The surface we set out to cover lay on a serine/threonine protein kinase from Bacilli, where a hydrophobic helical patch sat beside a more polar, charged region.

The target had this sequence: MSMYQELVDSIIINKKNRLLGYNPSLQLVGTGRSAFVFRIMSSNKAIKVFFPGSSYIAKEEAEVYQSLTSIRYFPSIYETGANYVVMDYIEGETLFDCMTNGRLITEVHIKEIDHALSLAVNCGLNPSDIHLRNIFITPDEQVRLIDVARYRQKKNCKQWNNLKKAHRQFYQKRYFSKKVPSSFLNAIAFLYKKGLIPSYRL

Our starting point was a three-helix minibinder of 78 residues: MREFLRVLIRDELDYFSRGGPFRYADDDGDDDARLRRMTADAVRGLRRYFGIDVDPASDDNRPIARRAMRQVRRILRQ

Modelled complex:
Amino acid sequence: MSMYQELVDSIIINKKNRLLGYNPSLQLVGTGRSAFVFRIMSSNKAIKVFFPGSSYIAKEEAEVYQSLTSIRYFPSIYETGANYVVMDYIEGETLFDCMTNGRLITEVHIKEIDHALSLAVNCGLNPSDIHLRNIFITPDEQVRLIDVARYRQKKNCKQWNNLKKAHRQFYQKRYFSKKVPSSFLNAIAFLYKKGLIPSYRL
Amino acid sequence: MREFLRVLIRDELDYFSRGGPFRYADDDGDDDARLRRMTADAVRGLRRYFGIDVDPASDDNRPIARRAMRQVRRILRQ
Repeated sequence: MSMYQELVDSIIINKKNRLLGYNPSLQLVGTGRSAFVFRIMSSNKAIKVFFPGSSYIAKEEAEVYQSLTSIRYFPSIYETGANYVVMDYIEGETLFDCMTNGRLITEVHIKEIDHALSLAVNCGLNPSDIHLRNIFITPDEQVRLIDVARYRQKKNCKQWNNLKKAHRQFYQKRYFSKKVPSSFLNAIAFLYKKGLIPSYRL
Repeated sequence: MREFLRVLIRDELDYFSRGGPFRYADDDGDDDARLRRMTADAVRGLRRYFGIDVDPASDDNRPIARRAMRQVRRILRQ
């Protein structure tokens, strides 16, 4: 049994998808709809452990990462199990973090994201789930992308094109160090949780 | 500015509709102080950006629902 399988066996998720416990050598760094993400404290690796009803996603995401193996913008995969994937841990800020912390998202960052997505397309994939939280800017200004499980779907995704348009328009006015207020974001979250956001096609 | 806010709202709504966890609200959290701070912050944002006064303890959202939807639509149209 691998060291990673032993770590995963320590992670206890109940039938309601609540995290009950895990080995102290792990640090919880992410919670998603279908999985928890842990950093392995002794290394630069992360373990994504899927909920009991979502374990089938582990294989799909791992296969997509394998298709991206030589592309520097995507984490490498070190092991795949029935309900987990071991990959590079990404240090840095998401684009969402950049916007809320006032870190500038530069045209160079945008071009690097474009390049990463074009390389994925050249591998026969159709990038999806291009959200502000799935793109990282590292401390040394490198771009990294995660959450690739849906890259084999067939529908064209307009999210990144919309973000590029907004970025261009925003920085054309030469605003400096723009920061999104937390109160605005918390207001949106409140309205969504209460069911008070209209159905809206973008 | 308004275009930027429109894109941000779309991204947040897409994230939530896909089951993404609420970064600013945690209904399974055991840190009451954090939840209270986030709720107070949301109430301030609702008043400031949406013109809505909310009783966060109320289970009845109908008094504010029409106004909330109208204000979100207004922001997204701009």

All structures and binding effects here were predicted by a model, and none was measured. Each candidate was built on the best design so far, the parent. Changed positions always belong to the binder, and the residues they touch to the target.

## Candidate 1

We began with F to E at position 22, F to L at 50 and A to F at 65. Loop residue F22 had rested on Y192 and K193, F50 had covered F184, A187, I188 and L191, and A65 had grazed L196. The changes were predicted to weaken binding. No reliable pose emerged, but losing two aromatic rings may have cost hydrophobic packing.

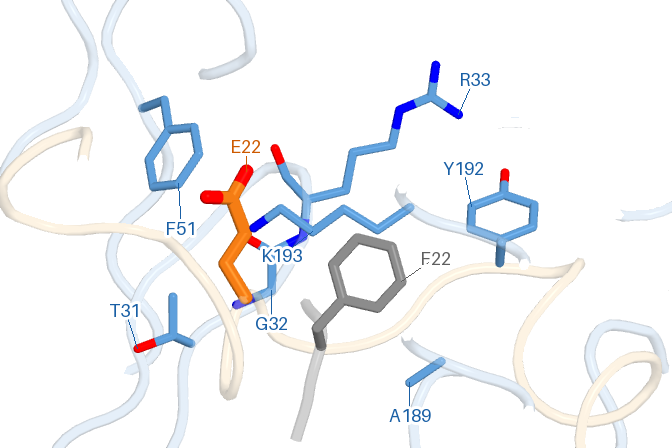
F to E at 22, overlaid on the parent's pose near target Y192 and K193, with the old side chain gray, the new orange and target residues blue. These views use one predicted model apiece and draw its polar contacts as dashes; the text counts only contacts that most of the models share.

## Candidate 2

Next came E to L at position 12, D to R at 41 and A to L at 42. On the first helix, E12 had touched F96 and L185 and formed a salt bridge with R133. On the second, D41 had hydrogen-bonded to S182, S183 and N186, while A42 met N186 and F190.

This candidate was predicted to bind far better and became the parent. The binder shifted, placing L12 on I188 and A189 and L42 on F184, I188 and L191, while R41 only skimmed the surface. Leucines plausibly suited this greasy helix, though no single change could take the credit.

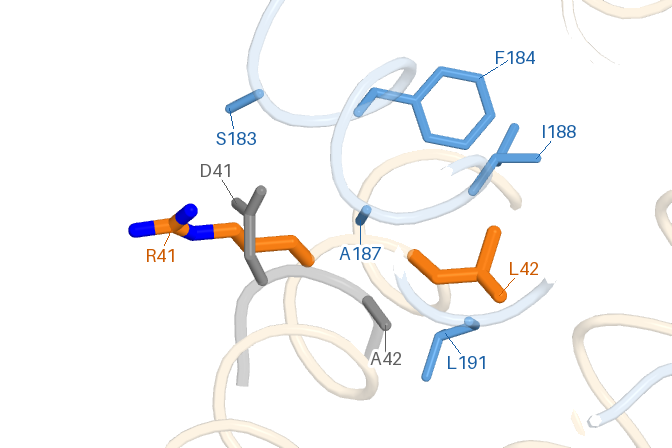
A to L at 42 and D to R at 41 near target F184, I188 and L191, with the old binder overlaid on the new pose.

## Candidate 3

Here L went back to E at position 12, with A to D at 25 and M to A at 38. L12 had touched I188 and A189, A25 had brushed K193 and K194, and M38 had covered A187, F190 and L191. The calculation disfavored the set. E12 regained its R133 salt bridge, D25 found no lasting partner, and A38 kept methionine's neighbors. The bridge apparently could not offset the reduced hydrophobic bulk.

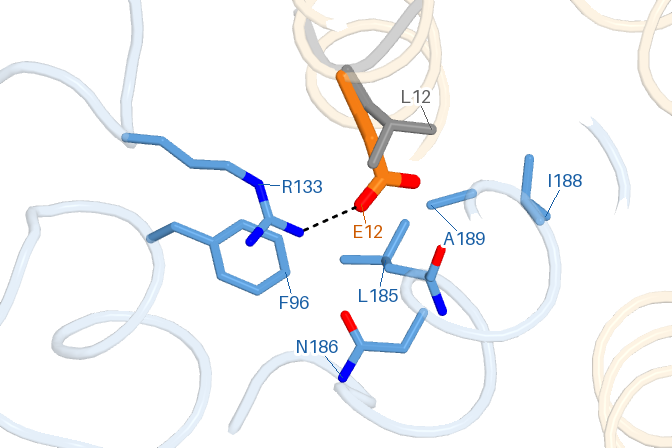
L to E at 12, beside target R133, L185 and A189.

## Candidate 4

We then saw Y to F at position 15, F to Q at 22 and L to S at 76. Y15 had lain against R33, H131 and R133, with a backbone hydrogen bond to R33. F22 had also met R33, and L76 had grazed Y200. Predicted binding was far worse. Without a dependable pose, the cause remained open.

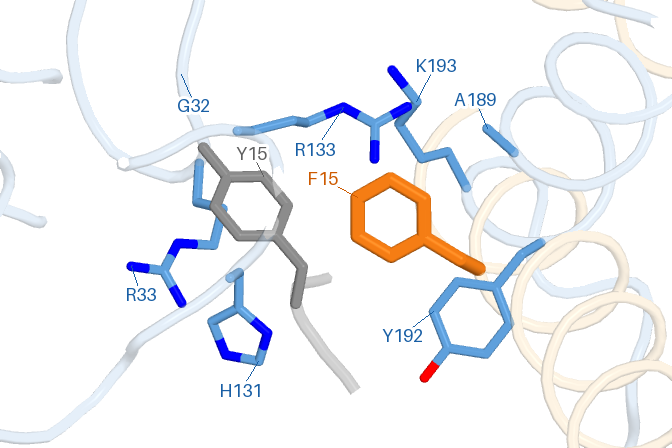
Y to F at 15, overlaid on the parent's pose near target R33, H131 and R133.

## Candidate 5

This one combined L to K at position 5, F to L at 22 and Q to A at 78. L5 had touched P181, F22 had touched R33, and Q78 had no regular partner. The changes were predicted to impair binding severely, and the pose was uncertain. Lysine's charge may have been unwelcome against proline.

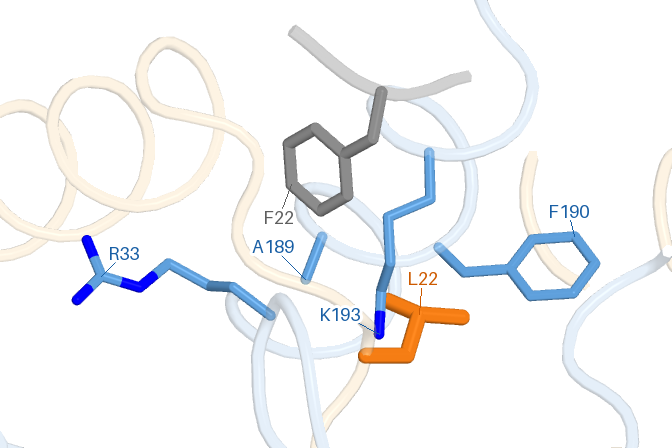
F to L at 22, overlaid on the parent's pose near target R33 and K193.

## Candidate 6

The changes were L to Y at position 13, A to S at 25 and L to I at 46. L13 had nestled against Y192 and Y200, A25 lightly against K193 and K194, and L46 against F184. The calculation strongly disfavored this candidate and could not place it reliably. Perhaps tyrosine crowded its aromatic neighbors.

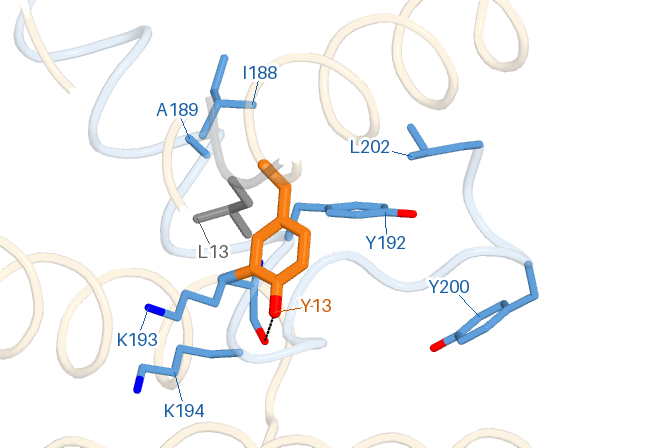
L to Y at 13, beside target Y192 and Y200.

## Candidate 7

Now came Y to Q at position 15, M to I at 38 and Q to Y at 78. Y15 had engaged R33, H131 and R133, M38 had covered A187, F190 and L191, and Q78 had been free. Binding was predicted to weaken greatly. Q15 retained only H131, while I38 kept the same partners and Y78 stayed free. Losing the ring at 15 seemed the likeliest cost, though binder M69 also left L196.

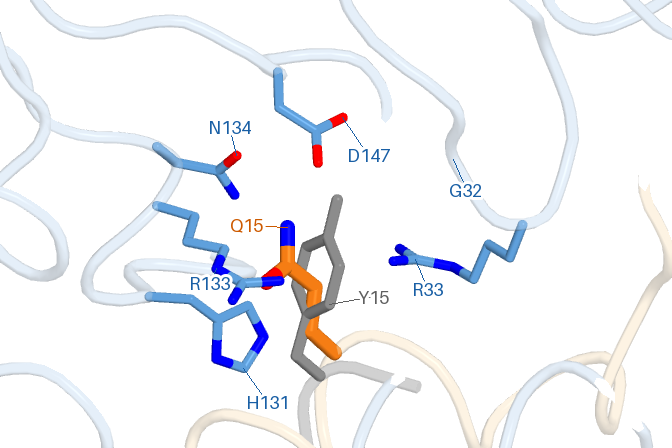
Y to Q at 15, beside target R33, H131 and R133.

## Candidate 8

We moved to M to Q at position 1, D to Q at 27 and D to E at 30. M1 had no stable contact, both aspartates had brushed K194, and D27 had also grazed the target's R18. The candidate was predicted to bind far worse, with no trustworthy pose. Such faint contacts did not explain that result.

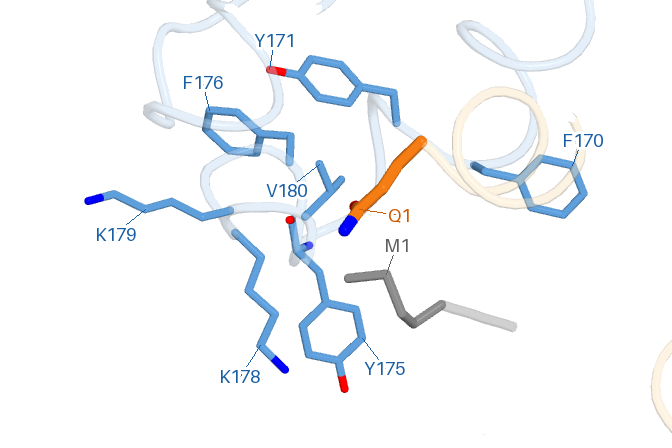
M to Q at 1, overlaid on the parent's pose near target K178 and V180.

## Candidate 9

This set held D to L at position 11, Y to W at 24 and L to V at 35. D11 had hydrogen-bonded to H131 and the backbone of L132, and touched L163. Y24 had skimmed K193 and K194, and L35 had skimmed F190, L191 and L196. It was heavily disfavored by the calculation. W24 grazed T31, V35 met F190, and L11 kept L132 and L163. Leucine's side chain cannot hydrogen-bond, which probably mattered here.

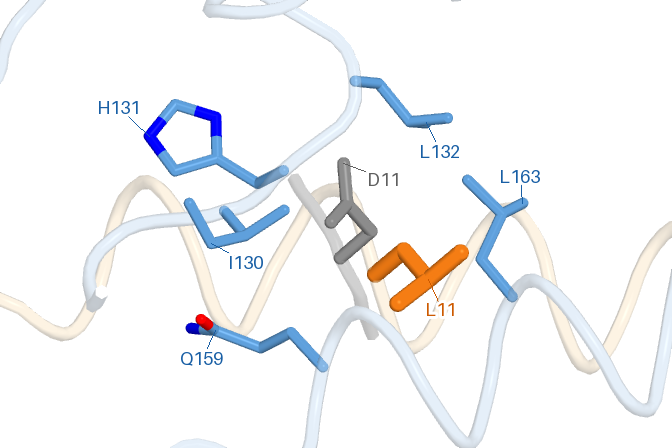
D to L at 11, beside target H131, L132 and L163.

## Candidate 10

Y to Q at position 15 returned, with F to Q at 16 and D to H at 26. Y15 had contacted R33, H131 and R133, F16 had leaned on Y192 and K193, and D26 had no steady partner. These changes were predicted to impair binding. In a shifted pose, Q15 held only H131 and Q16 only Y192, again suggesting that broad rings covered this surface better.

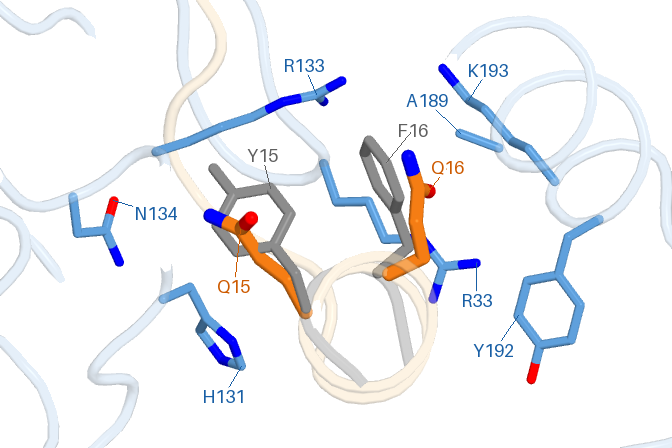
Y to Q at 15 and F to Q at 16, near target H131, R133 and Y192.

## Candidate 11

Next were D to Y at position 11, D to L at 14 and A to Y at 25. D11 had bonded to H131 and L132, D14 had grazed H131, and A25 had brushed K193 and K194. Predicted binding weakened sharply. The pose was unresolved, but removing D11's hydrogen bonds was again a plausible cause.

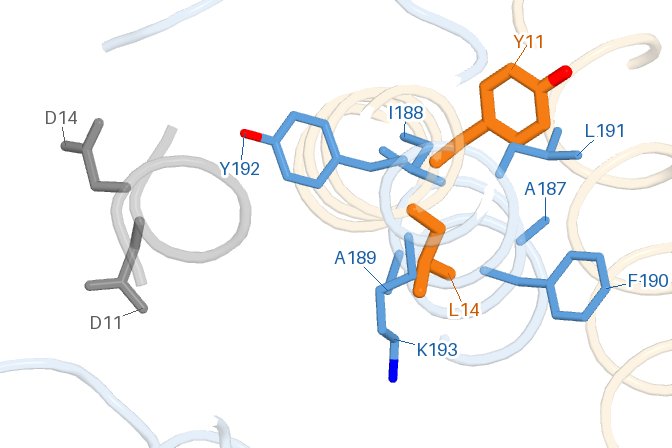
D to Y at 11 and D to L at 14, overlaid on the parent's pose, with target A187 through K193.

## Candidate 12

Then came F to L at position 4, D to E at 27 and R to F at 34. F4 had sat among M99, F170, Y171 and V180, D27 had skimmed target R18 and K194, and R34 had lain on F190. The calculation strongly disfavored the trio and gave no firm pose. Leucine may have underfilled the hydrophobic site around position 4.

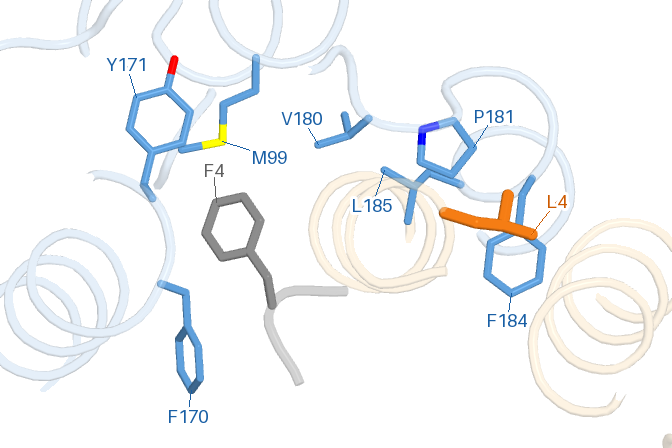
F to L at 4, overlaid on the parent's pose near target M99, F170 and V180.

## Candidate 13

This candidate carried R to D at position 18, G to K at 45 and I to V at 64. Binder R18 had lightly touched R33, D129, H131, R150 and Q159, G45 had grazed F184, and I64 had no lasting contact. It was predicted to bind much worse. With no secure pose, we could only suspect that lysine fitted poorly beside F184.

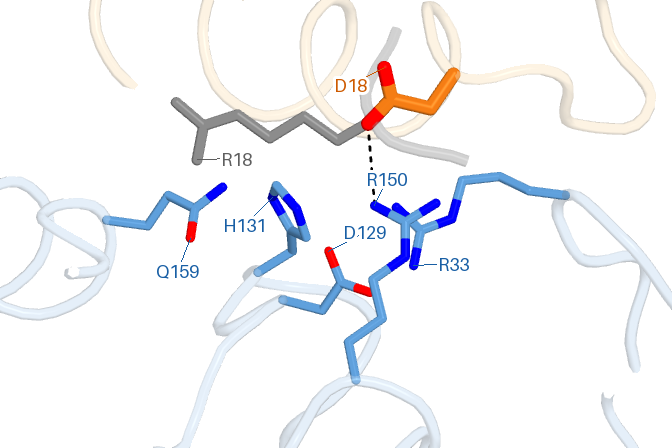
R to D at 18, beside target D129, H131 and R150.

## Candidate 14

Here we had L to Y at position 12, D to Y at 14 and D to S at 26. L12 had rested on I188 and A189, D14 had brushed H131, and D26 had been unengaged. The changes were predicted to impair binding greatly, leaving the placement uncertain. Tyrosine was possibly too large for the space at 12.

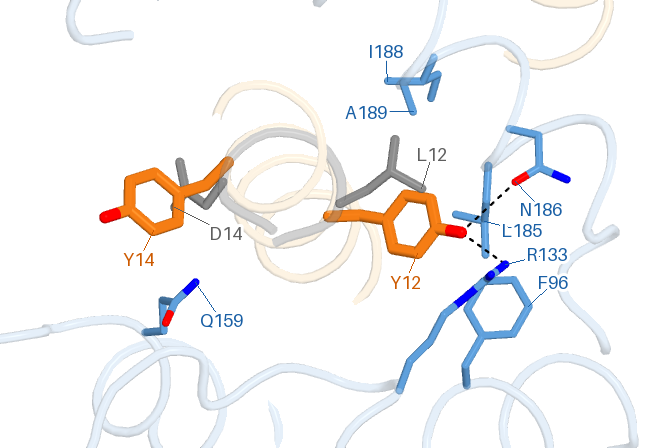
L to Y at 12 and D to Y at 14, near target R133, Q159 and I188.

## Candidate 15

We turned to P to F at position 21, V to I at 54 and V to I at 72. Loop residues P21 and V54 had made no sustained contact, while V72, on the third helix, had touched I188. The set was predicted to strengthen binding, and this candidate became the parent.

F21 reached the target's strands and their connecting loop, meeting G30, T31, G32, A35, F36, V37 and K48. I72 added F184, and I54 stayed free. Binder S17 and R18 also gained backbone hydrogen bonds, to R33 and R150 respectively. The surface newly covered by the ring was the likeliest benefit, although that change was never tested alone.

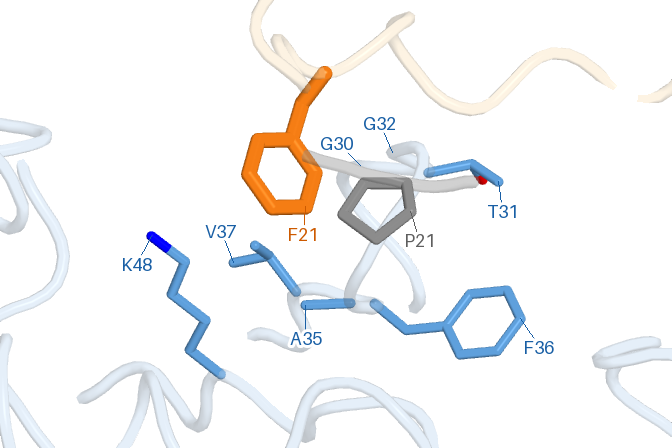
P to F at 21 near target G30, V37 and K48, with the old binder overlaid on the new pose.

## Candidate 16

R to D at position 18 reappeared, with D to S at 32 and M to A at 38. In this parent, R18 had formed a salt bridge with D129 and touched L202, but sat near the like-charged R150. D32 had been free, and M38 had covered A187, F190 and L191. Predicted binding was essentially unchanged, so the parent stayed.

D18 paired with R150 and R201 and hydrogen-bonded to H131, but now faced the like-charged D129. A38 kept the same neighbors. This mixed-charge site seemed to accept either sign, hinting that candidate 13 had suffered from its other changes or its different parent.

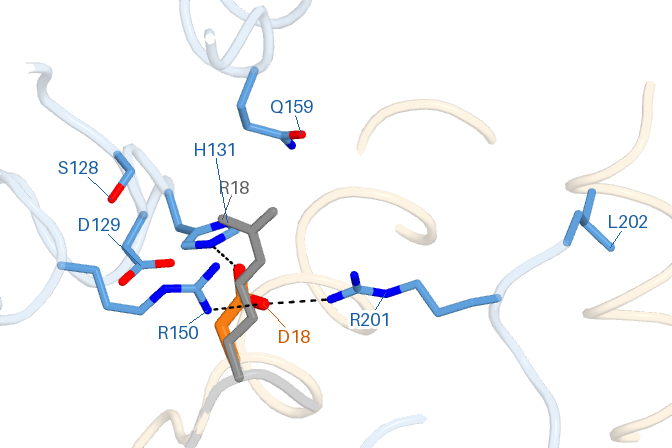
R to D at 18, beside target D129, R150 and R201.

## What the predictions favored

The best design was candidate 15, which added F21, I54 and I72 to the L12, R41 and L42 of candidate 2. It had a confidently modelled interface and was predicted to bind far better than the start.

Its sequence was: MREFLRVLIRDLLDYFSRGGFFRYADDDGDDDARLRRMTARLVRGLRRYFGIDIDPASDDNRPIARRAMRQIRRILRQ

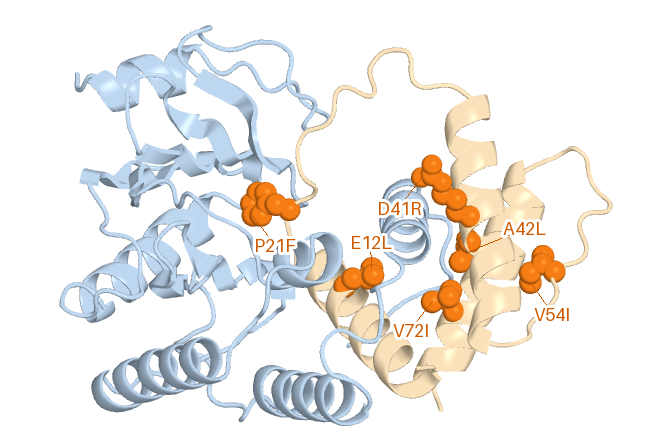
The final complex, with the target pale blue, the binder pale orange and side chains that differ from the start as orange spheres.

So what did this target want? Because changes came in threes, our answers remained inferences. The predictions favored aliphatic side chains at binder positions 12, 13, 42 and 72, against the target's helix from F184 to Y192. They favored aromatic rings at 4 beside F170, at 15 and 16 around R133, and at 21 against the strands. They also favored aspartate at 11, hydrogen-bonded to H131 and L132, while position 18 appeared to tolerate either charge.

The changes to avoid, judging from the disfavored candidates, were trading those rings for smaller side chains, replacing D11 with a hydrophobic residue, putting tyrosine at 12 or 13, and adding charge at 5, 12 or 45, where the binder faced hydrophobic surface.